# Side-chain swaps in a minibinder for an unannotated freshwater protein

The target is an unannotated protein from a freshwater metagenome, or possibly one domain of it.

Target sequence: MRVPIVIRSGLLLGGFSLITLTGCSSSSSEDCSVPVREELDPSHLLHITDPSIAVYKSDPPTSGAHLATSAPAGLVRAALLPAIQVTILERGDVLVQYRDPADLPALEGVVSNRVVVAPQPSLTARAVVTAWTYKLTCKAIDIEAITSFADAHAGKVQEH

Starting binder sequence: SEEERQKWIKKLKWSIKQYRKKIRKNKKKAKVAGGEEAAKLRAKNKEIRGNIRQLKKRLYELEQ

All structures and binding effects described here are computed predictions, not measurements.

## Glutamine 54 to tyrosine

What is the expected outcome of swapping the binder's glutamine 54 to tyrosine? Binding is probably unchanged. From the binder's second helix, either side chain rests against target Leu46. Other contacts shift, but the ring brings no apparent net benefit, so the starting design remains the baseline for comparison.

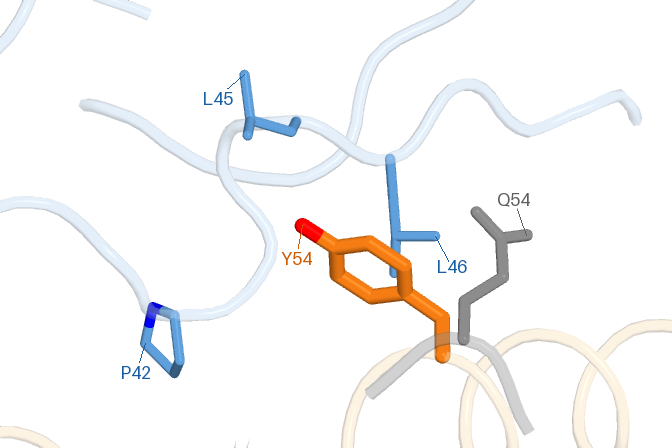
Glutamine 54 to tyrosine, with the old side chain gray, the new one orange, and target Pro42, Leu45 and Leu46 blue. In every panel, a dashed line is a polar contact in that particular model; the discussion ignores those that don't recur across predictions.

## Leucine 12 to glutamate

Would leucine 12 to glutamate make the design bind any differently from the baseline? Yes, it is predicted to bind far more weakly. Leu12, on the first helix, lies against target Pro42, while the variant cannot be placed reliably on the target. Putting a charge beside that nonpolar ring is plausibly costly. Leucine stays.

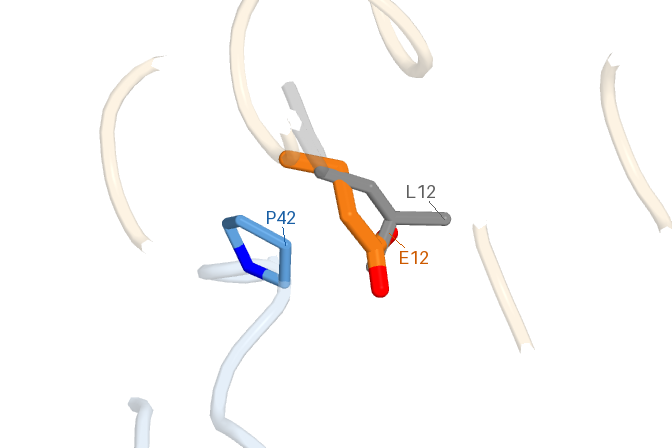
Leucine 12 to glutamate, beside target Pro42.

## Glutamine 54 to tyrosine and leucine 55 to tryptophan

Which way does binding move with glutamine 54 to tyrosine plus leucine 55 to tryptophan? Sharply downward, in the prediction. Both original residues touch target Leu46, and no dependable complex emerges after the swaps. Since tyrosine alone is tolerated, the bulky tryptophan is the likely problem, by itself or by crowding its neighbor. Neither swap is kept.

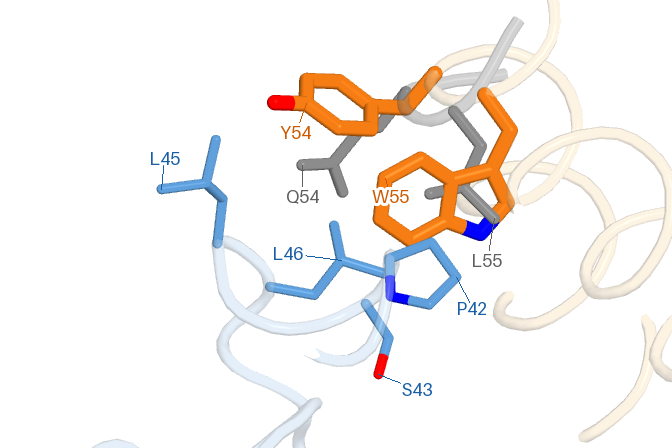
Glutamine 54 to tyrosine and leucine 55 to tryptophan, with target Pro42, Ser43, Leu45 and Leu46.

## Serine 15 to leucine

What should we expect from serine 15 to leucine? Probably improved binding. On the first helix, serine reaches only target Pro42, whereas leucine also meets Ser43 and Val55. The larger nonpolar side chain seems to fill the space between them, outweighing losses such as binder Tyr19's hydrogen bond to the target backbone. This design becomes the baseline.

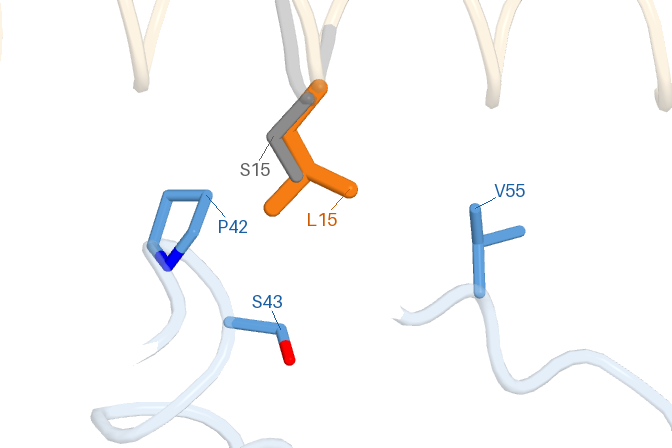
Serine 15 to leucine, with target Pro42, Ser43 and Val55.

## Valine 32 to threonine

Would valine 32 to threonine alter binding? No, the prediction is essentially the same. Neither side chain makes lasting contact with the target from this spot late in the first helix, and the swap is not adopted.

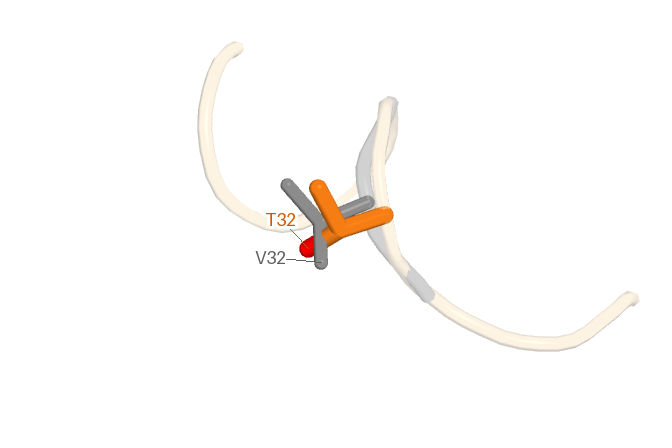
Valine 32 to threonine, with no target residue close enough to draw.

## Lysine 11 to glycine

In which direction does lysine 11 to glycine take binding? Nowhere; predicted binding stays flat. Lys11, on the first helix, forms a salt bridge with target Glu39, hydrogen-bonds to the Leu40 backbone and leans on Pro42 and Lys57. Glycine merely grazes the last two, so these attractive-looking contacts apparently add little overall. The baseline keeps lysine.

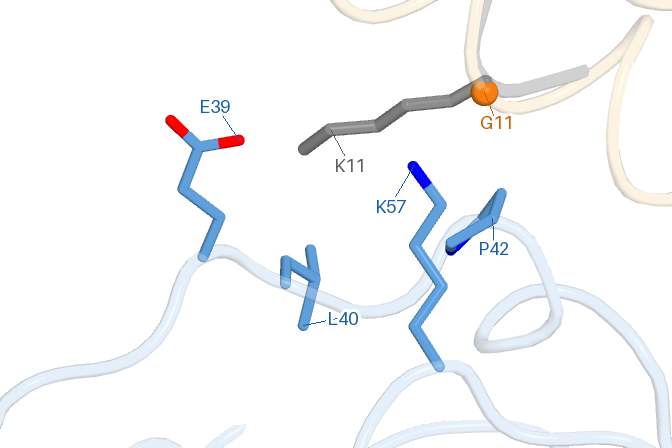
Lysine 11 to glycine, with target Glu39, Leu40, Pro42 and Lys57.

## Leucine 15 to glutamate

What is the expected effect of leucine 15 to glutamate? Probably much weaker binding. Glutamate still reaches target Val55, but gives up Pro42 and Ser43 and brings its negative charge near Asp41. Repulsion and the loss of nonpolar packing probably both contribute. Leu15 stays.

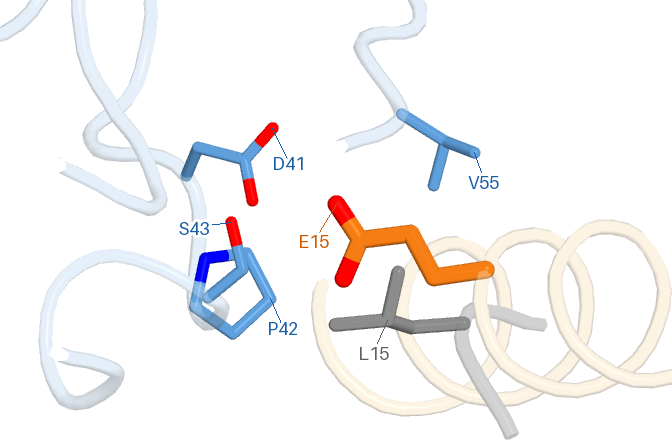
Leucine 15 to glutamate, with target Asp41, Pro42, Ser43 and Val55.

## Lysine 31 to alanine

Does lysine 31 to alanine change how well the design binds? No, modelled binding is much the same. This first-helix position has no persistent target contact with either residue, and the baseline stands.

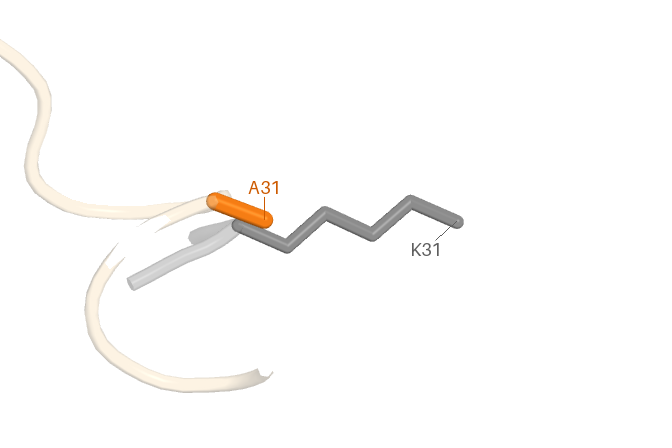
Lysine 31 to alanine, with no target residue near enough to show.

## Valine 32 to threonine and glutamate 36 to aspartate

Where does binding go with valine 32 to threonine plus glutamate 36 to aspartate? It is predicted to stay level. These positions flank the turn between the helices, and neither engages the target steadily before or after. Both swaps are set aside.

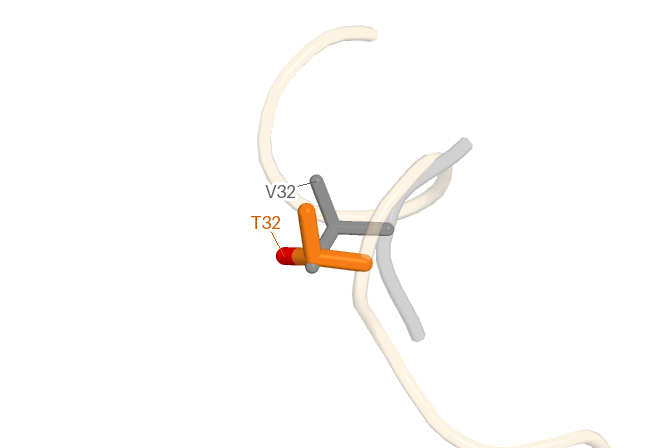
Valine 32 to threonine in the paired swap, with no target residue within drawing range.

## Glutamate 47 to tyrosine and asparagine 51 to tryptophan

What outcome is expected for glutamate 47 to tyrosine with asparagine 51 to tryptophan? Probably greatly diminished binding. On the second helix, Glu47 hydrogen-bonds to the target backbone at Thr49 and Asp50, and to Thr49's side chain. Tyrosine retains only the side-chain bond.

Tryptophan extends position 51's reach from target Leu46 to Ile48 and Ile53, but the binder's own Ile48 and Gln54 lose their contacts. Lost backbone bonds, crowding or both could be responsible, and the pair is dropped.

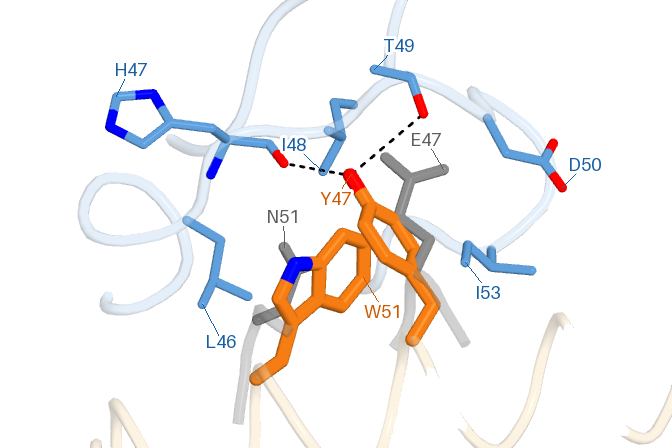
Glutamate 47 to tyrosine and asparagine 51 to tryptophan, with target Leu46 through Asp50 and Ile53.

## Lysine 44 to tyrosine and isoleucine 48 to glutamine

Would lysine 44 to tyrosine plus isoleucine 48 to glutamine make a difference? Yes, computed binding is far weaker. Both original second-helix residues touch target Ile53, and binder Lys44 adds a salt bridge to target Asp50 and a hydrogen bond to Ser52. The variant has no trustworthy placement, so the cost of removing the charge cannot be separated from that of making position 48 polar. The baseline stands.

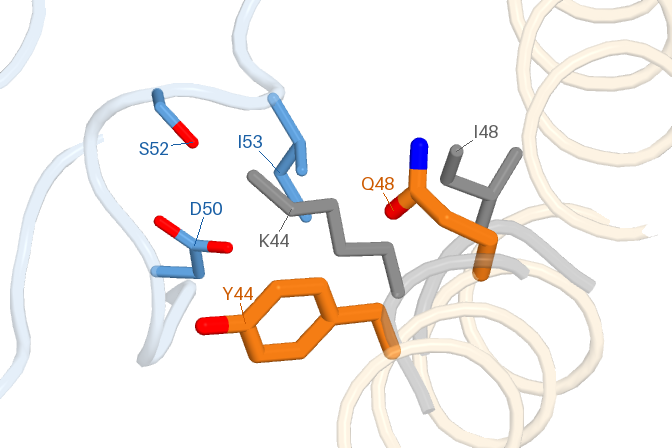
Lysine 44 to tyrosine and isoleucine 48 to glutamine, with target Asp50, Ser52 and Ile53.

## Glutamine 18 to tryptophan and arginine 58 to glutamine

Which way does binding move with glutamine 18 to tryptophan and arginine 58 to glutamine? Steeply downward, by prediction. Tryptophan keeps position 18's contact with target Val55, but its first-helix neighbors Trp14 and Leu15 lose theirs, suggesting that the big ring displaces them. On the second helix, glutamine only brushes target Leu45, where arginine rests more fully. Neither swap carries forward.

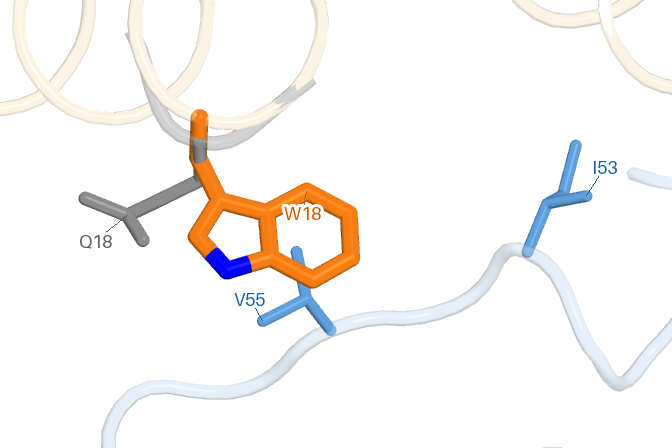
Glutamine 18 to tryptophan, with target Ile53 and Val55.

## Lysine 11 to asparagine

What is the expected result of lysine 11 to asparagine? Probably unchanged binding. Asparagine stays against target Pro42 and trades the links to Glu39 and Leu40 for a hydrogen bond to Lys57. As with glycine, the salt bridge looks dispensable. The baseline is unchanged.

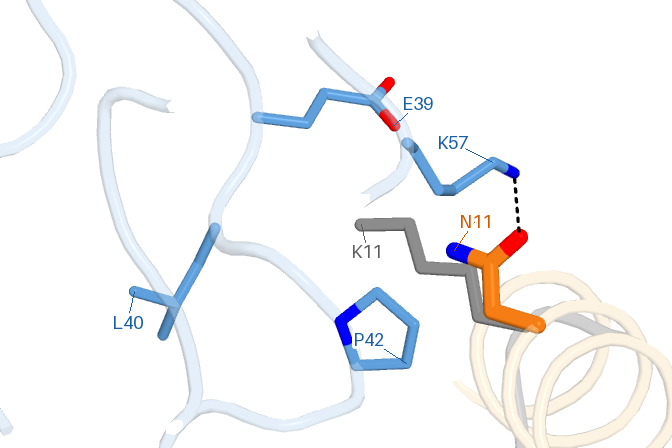
Lysine 11 to asparagine, with target Glu39, Leu40, Pro42 and Lys57.

## Asparagine 51 to glutamine and arginine 58 to tyrosine

Would binding differ with asparagine 51 to glutamine and arginine 58 to tyrosine? Yes, it is predicted to be much weaker. The original residues meet target Leu46 and Leu45, respectively, but the variant yields no reliable bound structure. A longer amide or a rigid ring may fit poorly here, though there are no contacts to confirm it. Both swaps are discarded.

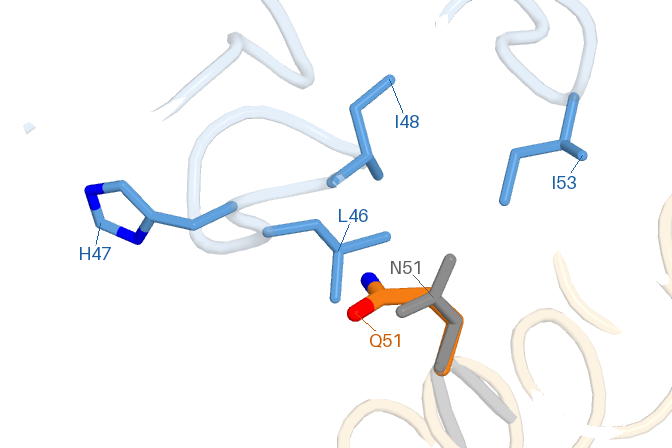
Asparagine 51 to glutamine, overlaid on the baseline's pose, with target Leu46, His47, Ile48 and Ile53.

## Arginine 58 to glutamine

In which direction does arginine 58 to glutamine alone move binding? Neither; the prediction holds steady although contact with target Leu45 fades. This step points to tryptophan 18 as the likely cause of the earlier drop when the two swaps come together. Arginine remains in the baseline.

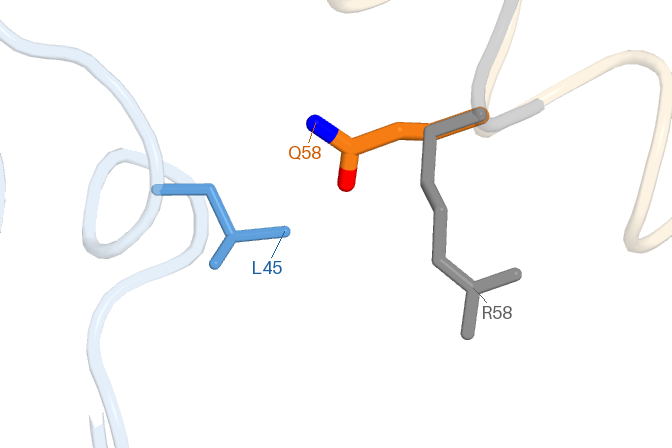
Arginine 58 to glutamine, beside target Leu45.

## Glutamate 47 to arginine and asparagine 51 to aspartate

What should we expect from glutamate 47 to arginine with asparagine 51 to aspartate? Probably diminished binding. Arginine gains a salt bridge to target Asp50 but gives up glutamate's hydrogen bonds, and binder Lys44 loses its bond to target Ser52. Aspartate, like asparagine, touches target Leu46. The new charge pair may be a poor substitute for those bonds, though aspartate could also hurt. The pair is not kept.

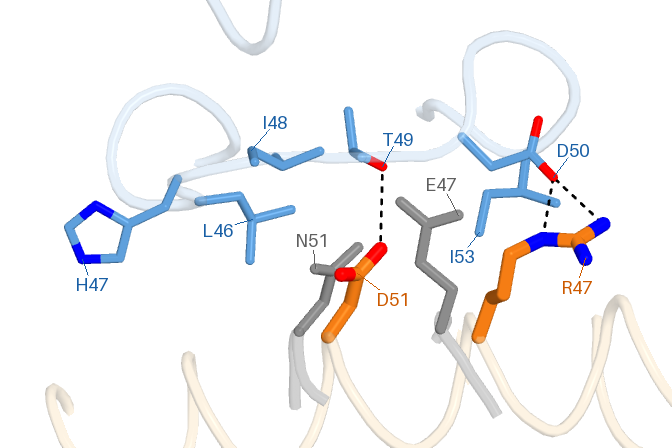
Glutamate 47 to arginine and asparagine 51 to aspartate, with target Leu46 through Asp50 and Ile53.

## Asparagine 51 to valine and glutamine 54 to glutamate

Would asparagine 51 to valine plus glutamine 54 to glutamate leave the design binding any differently? Yes, more strongly, according to the prediction. Valine lightly touches target Leu46, Ile48 and Ile53, while glutamate preserves the contact with Leu46. Binder Leu12 regains target Pro42, and binder Tyr19 shifts from target Leu46 to Ala54 and recovers its hydrogen bond to the Val55 backbone.

Although binder Leu15 loses target Ser43 and binder Arg58 loses target Leu45, a compact nonpolar residue at 51 may let the helices settle better. Neither swap is tested alone, so the credit belongs to the pair, and both enter the baseline.

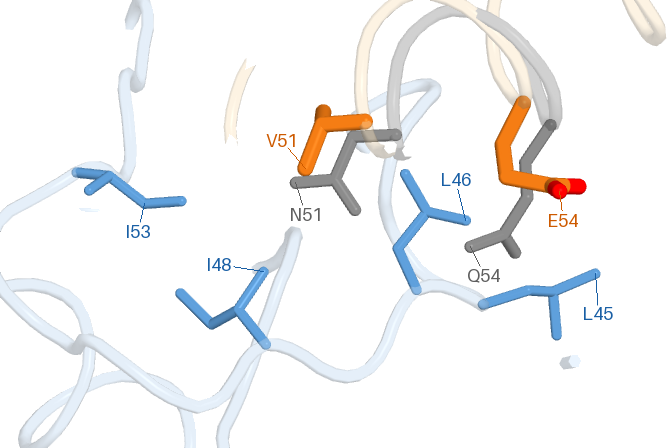
Asparagine 51 to valine and glutamine 54 to glutamate, with target Leu45, Leu46, Ile48 and Ile53.

## Lysine 11 to phenylalanine and arginine 24 to lysine

Where does binding go with lysine 11 to phenylalanine and arginine 24 to lysine? In the model, it stays flat. Phenylalanine replaces lysine's polar bonds with packing against target Glu39, Asp41, Pro42 and Lys57, while binder Lys7 loses its salt bridge to target Glu39. Position 24, further along the first helix, has no stable target contact either way. Neither swap is adopted.

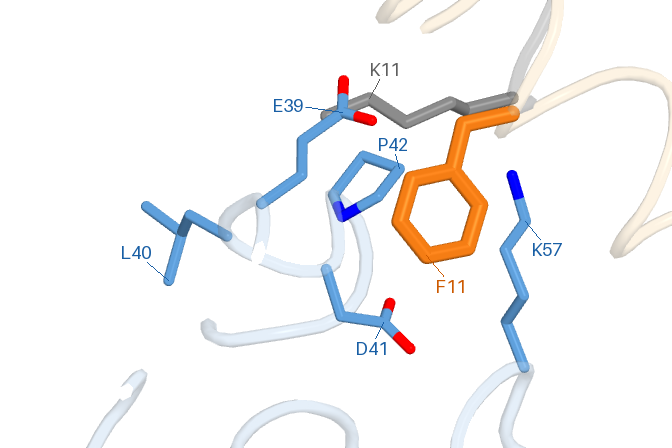
Lysine 11 to phenylalanine, with target Glu39 through Pro42 and Lys57.

## The resulting design

The best design carries serine 15 to leucine, asparagine 51 to valine and glutamine 54 to glutamate. It is predicted to bind far better than the start, with a confidently modelled interface.

Final binder sequence: SEEERQKWIKKLKWLIKQYRKKIRKNKKKAKVAGGEEAAKLRAKNKEIRGVIRELKKRLYELEQ

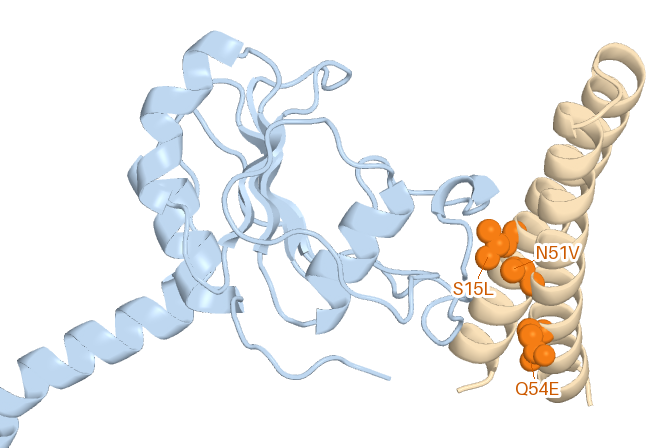
The whole final complex, with the target pale blue, the binder pale orange and the side chains changed from the start as orange spheres.

## What this target wants from a binder

The predictions favor nonpolar side chains of moderate size against this loop-rich site. On the binder's first helix, that means Leu12 against target Pro42 and Leu15 against target Val55, which binder Gln18 and Tyr19 also cover. Glutamate at 12 or 15 is strongly disfavored, and tryptophan at 18 probably is too.

On the second helix, the favored arrangement has Glu47 accepting hydrogen bonds from the target backbone and Lys44 pairing with target Asp50. Binder Ile48 and Leu55 supply aliphatic packing against target Ile53 and Leu46, respectively, and Val51 with Glu54 is the preferred pair nearby. Evidence for these preferences comes from paired swaps, but it argues against replacing 44, 47 or 48 and against tryptophan at 51 or 55.

Position 11 tolerates very different side chains, 58 accepts glutamine, and the swaps tried at 24, 31, 32 and 36 hardly matter. Overall, the predictions favor a close nonpolar fit that preserves Glu47's hydrogen bonds over simply adding large rings.